# Substitutions in a minibinder against a Bacillales VOC family protein

The starting design was an 85-residue minibinder with four helices, directed at a VOC family protein from Bacillales.

Target sequence: MSRVVHFEIEAKDPEKKMAFYKDVFGWEFQEMMEGYWSVITGPAEDEGIDGGIMKAASEDAVRTINTIKVENLDEYLGKVEQAGGKVTSEKMDIPEVGVFAYCEDIDGLSFGVIEFTAIA

Starting binder: QKEEINEEIKEFLKEFFRKLYKLAKEKGKKEGKKIFSKLMAKLIRKFPPKDRRLIFFAVPFIIRKVEALLDGDDDDEEYLRRLLR

In silico complex, binder last:
């Protein structure tokens, strides 16, 4: 089974968006690079996932992009295309973490797929 | 061209990982991440916007990996030695 393990929020106004989620749900944020904040939704031992937030590429574009964990990236990228989706980025190695790619589903909704590096 | 950019991003992320680990070990996780973000903030600008998104995607996973290694037990010691050489 393949769970969602990460989300990315593209926000019109990241500062206002972060203030909203902090006020309502107590989320924490830390700017890790100019224009990108990590999102902590709870203690690491709790069930749930963490994410990131950044400014949307256009003033009117606002979305959440989910990332799905898989056991084998190449296999699942093939399944995505066979099911009518698209692979929309090159595969990217994340040193010491894994390999990922962006995709679009049958409606053009963006999502990510990641295979984590196996540790014996 | 794309292969060269991917390799450049991979090298950037290796340095990201090593610097973050070193700072977080020396200064603690919270302070290390703070110092690190100031150091690395401007370096992202050498990449085109589409490549920045790939880097942004990688960042939280690298942070989680670094934090797990700092919280880990002795089982990771040999791995860290190879990584930090």
């Amino acid at each position: 089974m393949s769970r969602v393990v990460h989300f990315e929020i593209e926000a019109k106004d990241p500062e206002k968006k972060m203030a909203f989620y902090k006020d309502v749900f107590g989320w924490e944020f830390q700017e890790m690079m100019e224009g990108y904040w990590s999102v902590i939704t709870g203690p690491a031992e709790d069930e749930g996932i963490d994410g990131g937030i950044m400014k949307a590429a256009s003033e009117d574009a606002v979305r959440t992009i989910n990332t799905i964990k898989v056991e084998n990236l190449d296999e699942y990228l093939g399944k995505v295309e066979q099911a009518g989706g698209k692979v929309t980025s090159e595969k990217m190695d994340i040193p010491e973490v894994g390999v990922f790619a962006y995709c679009e589903d049958i409606d053009g909704l963006s999502f990510g797929v990641i295979e984590f590096t196996a540790i014996a | 061209q794309k292969e060269e950019i991917n390799e450049e991003i991979k090298e950037f992320l290796k340095e990201f990982f090593r610097k973050l680990y070193k700072l977080a070990k020396e200064k603690g996780k919270k302070e290390g991440k703070k110092i690190f973000s100031k150091l690395m903030a401007k370096l992202i600008r050498k990449f085109p916007p589409k490549d920045r998104r790939l880097i942004f995607f990688a960042v939280p996973f690298i942070i989680r990996k670094v934090e797990a290694l700092l919280d880990g037990d002795d089982d990771d010691e040999e791995y860290l030695r190879r990584l930090l050489r």

All structures here were predicted, and every change in binding was estimated from them by a computational model, not measured.

The binder's third helix lay across the target's strands. Its Phe56 packed against target Met33, Tyr36 and Met54, while its Phe57 and Phe61 reached a largely hydrophobic surface including target Ile94, Phe100, Ile114 and Phe116. The first two helices flanked target Met32 and Met33, and the first and fourth touched the target loop carrying Pro95 and Glu96.

Every substitution below was made in the binder, and each variant was compared with the baseline, the best design up to that point.

## Proline 60 to tyrosine

This variant ranked about level with the starting design, which remained the baseline. Tyrosine kept proline's contacts with target His6 and Tyr36 and added Met32 and Ser38. However, binder Phe12 and Phe16 lost touch with target Met33, which may have offset the gain.

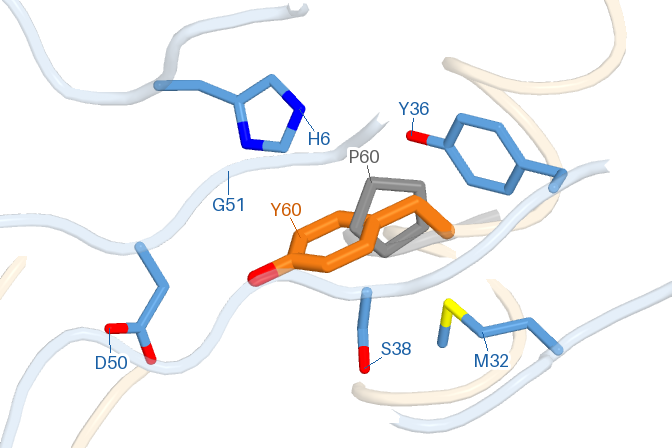
Proline 60 to tyrosine near target His6, Met32, Tyr36 and Ser38, with the old side chain gray, the new one orange and target residues blue. The close-ups each come from a single predicted structure, whose polar contacts are dashed; some don't hold up in repeat predictions, and the text doesn't count them.

## Lysine 30 to arginine, serine 37 to methionine and phenylalanine 57 to serine

Together these were predicted to diminish binding, and the model could not place the binder reliably. Binder Ser37 had hydrogen-bonded to the backbone of target Glu31, and binder Phe57 had packed against target Thr67, Ile94, Phe100 and Tyr102. A polar serine may have suited that hydrophobic patch poorly, but no substitution was tested alone.

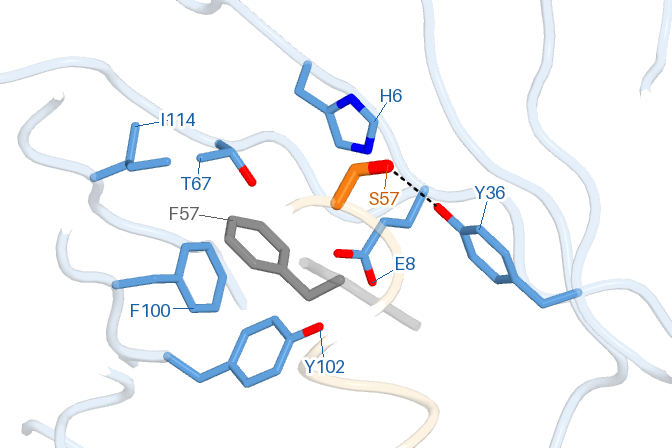
Phenylalanine 57 to serine, with target Thr67, Phe100 and Tyr102.

## Arginine 45 to glycine and phenylalanine 61 to glutamate

The pair ranked lower and left the binder's position uncertain. Glycine could not reproduce arginine's salt bridge to target Glu34, and glutamate put a charge where a ring had met target His6, Val97, Ile114 and Phe116. Either could have been costly.

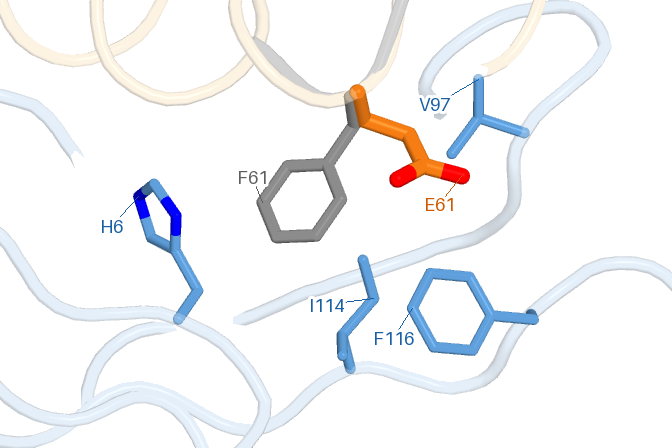
Phenylalanine 61 to glutamate, laid onto the earlier pose beside target His6, Val97, Ile114 and Phe116.

## Leucine 43 to lysine and arginine 64 to lysine

This variant ranked higher and became the baseline. Binder position 43, in the second helix, made no consistent contact with either side chain. Binder Arg64 had hydrogen-bonded to target His6 and the Asp50 backbone, whereas lysine bonded to the backbone of target Val5. Binder Phe56 also gained target Gly35, and binder Phe61 gained target Thr67. The third helix may have settled better, though the two contributions were not separated.

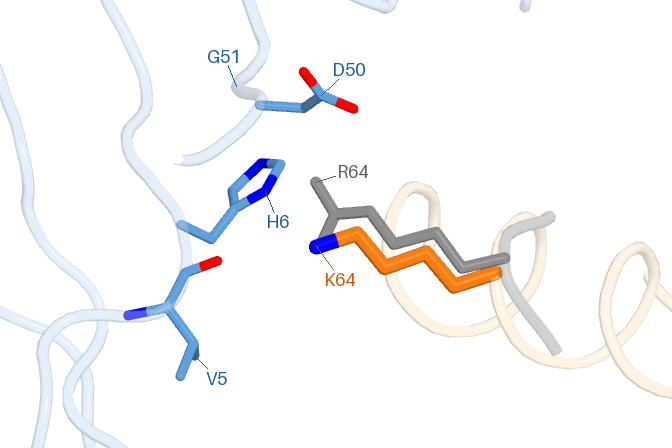
Arginine 64 to lysine, with target Val5, His6 and Asp50.

## Phenylalanine 12 to leucine and alanine 58 to arginine

Predicted binding diminished sharply, and no dependable arrangement of the complex emerged. Binder Phe12 had touched target Met33, and binder Ala58 had rested against target Ile94. A long, charged arginine plausibly did not fit in alanine's place, although leucine may have contributed.

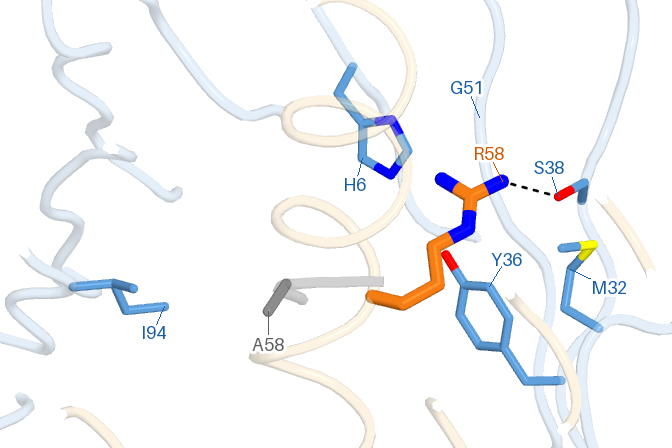
Alanine 58 to arginine, with target His6, Tyr36 and Ile94.

## Lysine 33 to valine and alanine 41 to glutamine

These second-helix substitutions ranked below the baseline. Valine preserved lysine's contact with target Met32. Glutamine touched target Glu34 but lost alanine's packing on target Met33 and its backbone-to-backbone hydrogen bond with Glu34. A larger residue may have hindered the close approach that bond needed.

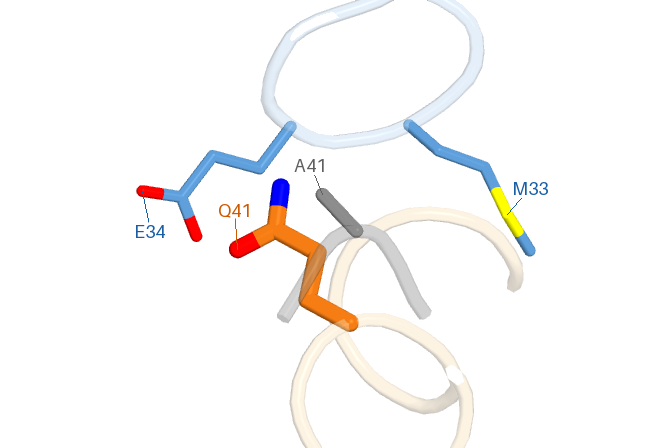
Alanine 41 to glutamine, beside target Met33 and Glu34.

## Phenylalanine 12 to leucine, lysine 14 to isoleucine and tyrosine 79 to histidine

The three were predicted to diminish binding. Isoleucine still touched target Pro95, and histidine retained the hydrogen bond to target Glu96. Leucine, however, no longer reliably reached target Met33. Binder Phe16 lost Met33 too, and binder Lys33 and Phe36 lost target Met32. Thinner cover over these methionines was a likely cause.

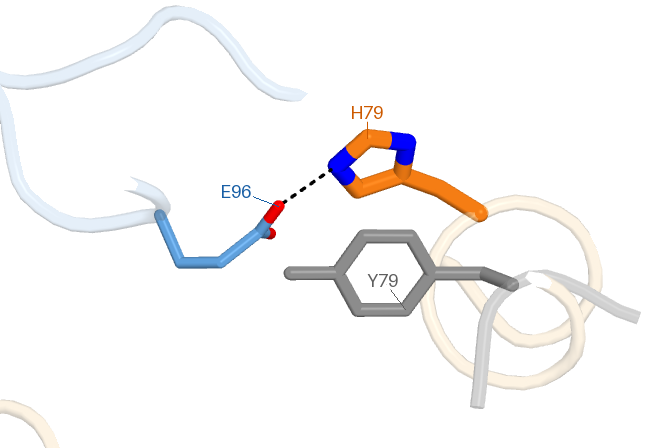
Tyrosine 79 to histidine, beside target Glu96.

## Phenylalanine 57 to valine

Valine was predicted to boost binding and was carried forward. It kept the ring's contacts with target Phe100 and Tyr102 and exchanged target Thr67 for Met92. Binder Phe61 now reached target Phe100, binder Lys30 formed a salt bridge with target Glu28, and binder Arg53 no longer sat near the like charge of target Arg63. A smaller but still hydrophobic side chain apparently let its neighbors fit better.

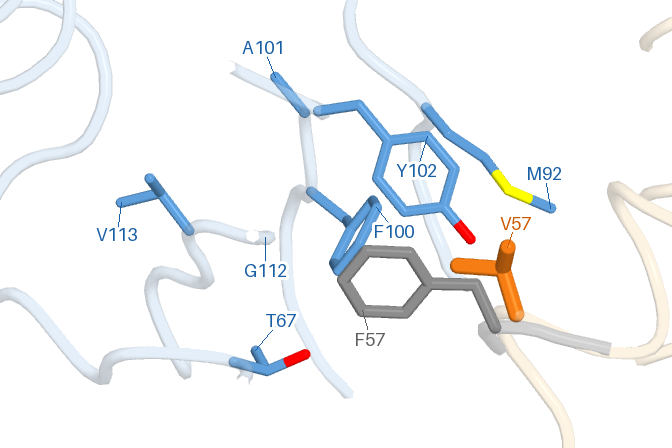
Phenylalanine 57 to valine, with target Thr67, Met92, Phe100 and Tyr102.

## Phenylalanine 56 to asparagine and lysine 65 to tyrosine

The variant ranked far lower, and the binder shifted on the target. Phenylalanine had contacted target Met33, Gly35, Tyr36 and Met54, but asparagine kept only Tyr36. Tyrosine retained lysine's contact with target Val97 while trading Ile119 for Glu96. The lost aromatic packing looked the likelier cause, but this pair alone could not establish that.

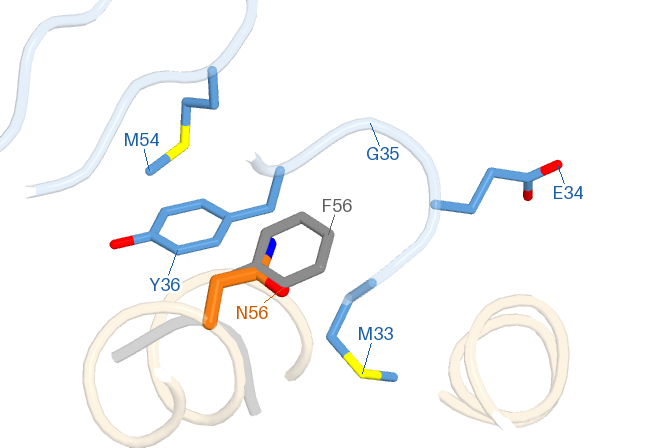
Phenylalanine 56 to asparagine, with target Met33, Gly35, Tyr36 and Met54.

## Alanine 41 to methionine, isoleucine 44 to leucine and isoleucine 62 to alanine

This combination also fell far below the baseline and moved the binder. Methionine and leucine both touched target Met33, but the backbone hydrogen bond from binder position 41 to target Glu34 disappeared. Binder Ile62 had packed against target Ile94 and Val97, whereas alanine only grazed Val97. Added bulk in one place and lost bulk in another may both have mattered.

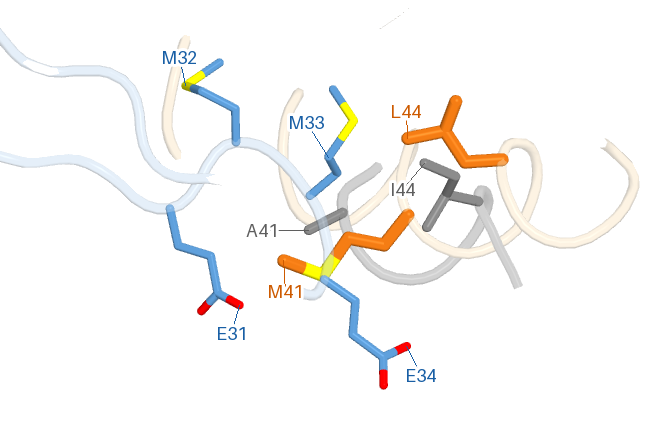
Alanine 41 to methionine and isoleucine 44 to leucine, along target Glu31 to Glu34.

## Serine 37 to alanine, leucine 54 to glutamine and lysine 65 to tyrosine

The variant ranked higher, and all three substitutions entered the baseline. Alanine gave up serine's hydrogen bond to the backbone of target Glu31, while glutamine packed against target Met92, which leucine had by then only brushed. Tyrosine kept target Val97 and Ile119, added Glu96 and hydrogen-bonded to the Thr117 backbone. Its ring and hydroxyl seemed suited to these loops, but the gain belonged to the three together.

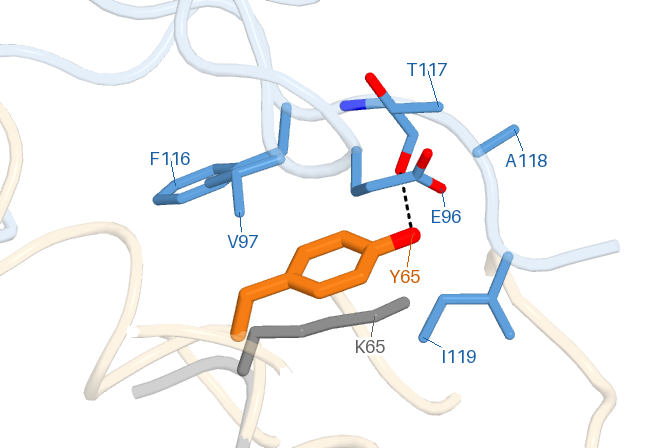
Lysine 65 to tyrosine, with target Glu96, Val97, Thr117 and Ile119.

## Arginine 45 to asparagine

Asparagine was predicted to diminish binding. Arginine had packed against target Glu34 and formed a salt bridge with it, and the shorter, neutral replacement offered only a hydrogen bond. Together with the earlier glycine variant, this suggested that the glutamate favored a positive partner.

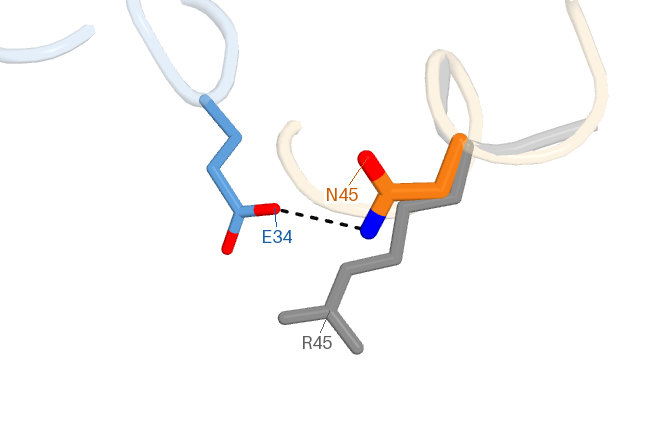
Arginine 45 to asparagine, beside target Glu34.

## Isoleucine 44 to phenylalanine

This substitution ranked lower. The ring kept isoleucine's contact with target Met33 and added Glu34, but binder Ala41 lost both its packing on Met33 and its backbone bond to Glu34. The extra bulk probably pushed the second helix away from that loop.

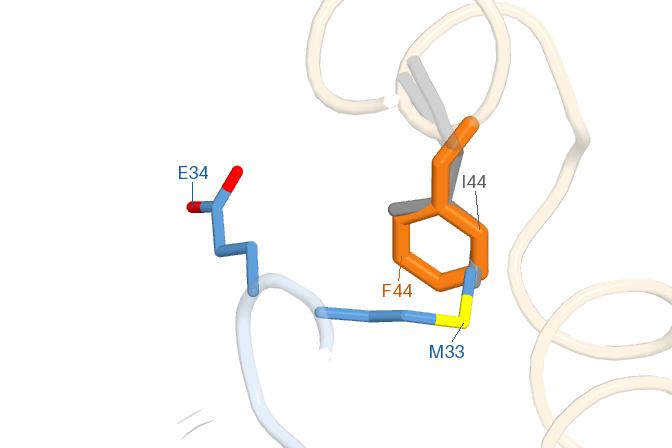
Isoleucine 44 to phenylalanine, with target Met33 and Glu34.

## Phenylalanine 56 to asparagine

On its own, asparagine was predicted to diminish binding greatly. It made only glancing contact with target Met33, Tyr36 and Met54, where the ring had packed, and binder Arg53 lost a hydrogen bond to the backbone of target Lys55. A small polar side chain seemed unable to fill this hydrophobic site, which could also explain the earlier fall alongside Tyr65.

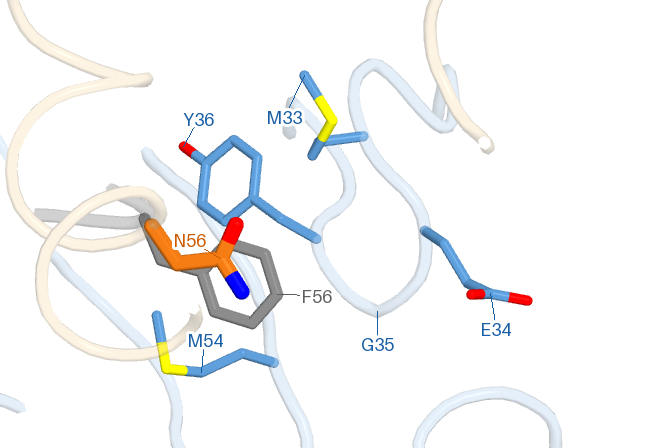
Phenylalanine 56 to asparagine, among target Met33, Tyr36 and Met54.

## Lysine 2 to arginine and phenylalanine 56 to asparagine

The pair ranked far lower. Neither lysine nor arginine at the binder's tip engaged the target consistently. Asparagine retained only target Tyr36, so the missing ring was probably responsible again.

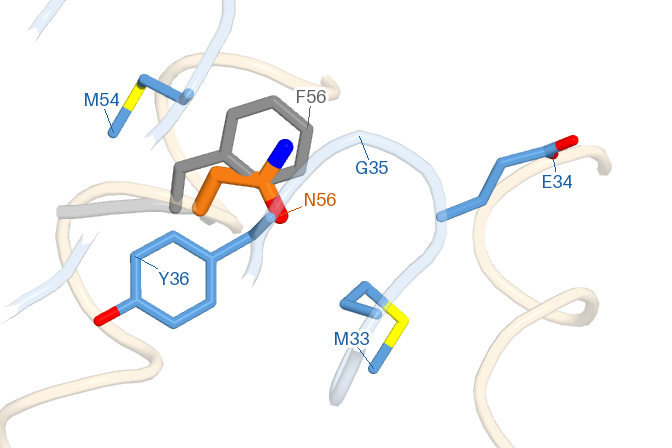
Phenylalanine 56 to asparagine, with target Met33 to Tyr36 and Met54.

## Phenylalanine 17 to leucine

Predicted binding was essentially unchanged, and the baseline stood. Phenylalanine had packed against target Glu96 and Val97, which leucine only skimmed, while binder Phe36 gained target Met33. This first-helix ring appeared to contribute little.

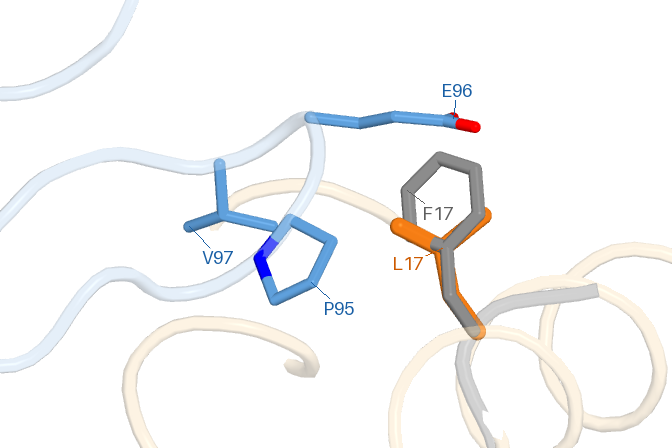
Phenylalanine 17 to leucine, near target Pro95, Glu96 and Val97.

## Lysine 33 to alanine, phenylalanine 56 to asparagine and valine 59 to isoleucine

These ranked far lower, with no trustworthy placement of the binder. Binder Lys33 had touched target Met32, and binder Val59 had touched target Tyr36. Asparagine had already caused a large drop alone, so the effects of the other two stayed unknown.

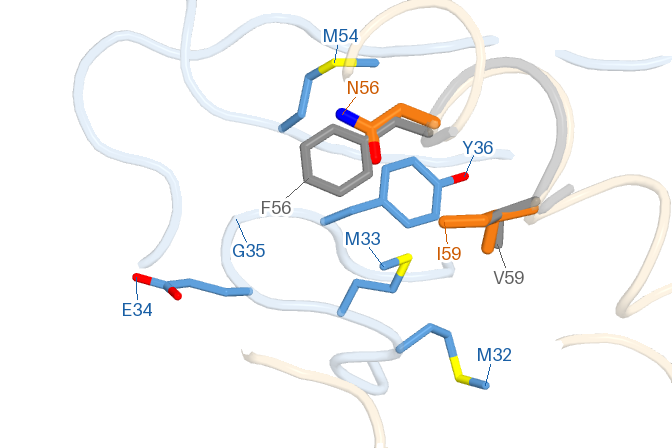
Phenylalanine 56 to asparagine and valine 59 to isoleucine, with target Met32, Met33, Tyr36 and Met54.

## Phenylalanine 16 to tyrosine and phenylalanine 56 to asparagine

The two were predicted to diminish binding steeply. Tyrosine kept the contact with target Met33 and added a hydrogen bond to the Met32 backbone. Asparagine merely brushed Met33, however, and binder Arg53 lost its bonds to target Glu10 and Lys55. The new hydrogen bond evidently could not make up for the missing ring.

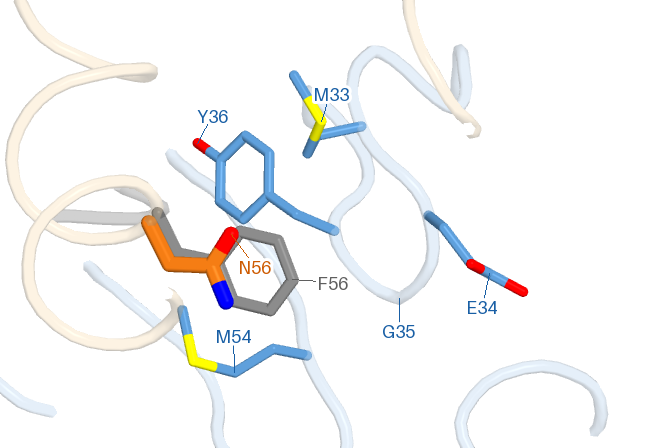
Phenylalanine 56 to asparagine, beside target Met33, Tyr36 and Met54.

## The resulting design

The best design carried serine 37 to alanine, leucine 43 to lysine, leucine 54 to glutamine, phenylalanine 57 to valine, arginine 64 to lysine and lysine 65 to tyrosine. It ranked far higher than the starting design, and its interface was predicted with confidence.

Final binder: QKEEINEEIKEFLKEFFRKLYKLAKEKGKKEGKKIFAKLMAKKIRKFPPKDRRQIFVAVPFIIKYVEALLDGDDDDEEYLRRLLR

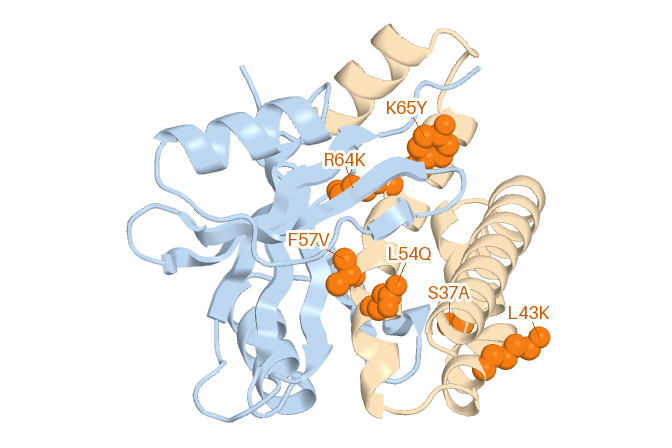
The final complex, with the target pale blue, the binder pale orange and the substituted side chains as orange spheres.

## What the target wanted from a binder

The predictions favored a third helix with hydrophobic side chains sized to each site. The clearest case was binder Phe56 against target Met33, Tyr36 and Met54, since every variant with asparagine there ranked far lower. At binder position 57, compact valine was preferred to phenylalanine beside target Phe100 and Tyr102. Binder Ala58, Phe61 and Ile62 covered the surface around target Ile94, and variants that charged or shortened these residues ranked lower, though always alongside other substitutions.

At the target's Met33–Glu34 turn, the predictions favored a positive Arg45 on the binder, a moderately sized Ile44 and probably a small Ala41, preserving the backbone hydrogen bond. Binder Lys64 and Tyr65 reached the target backbone at Val5 and Thr117, but each was supported only as part of a combination. Binder positions 17 and 60 tolerated the one alternative tried at each.

The changes to avoid, by these predictions, were polar or charged residues in the hydrophobic center, loss of the salt bridge to target Glu34, and bulk that added a contact while displacing a neighbor's.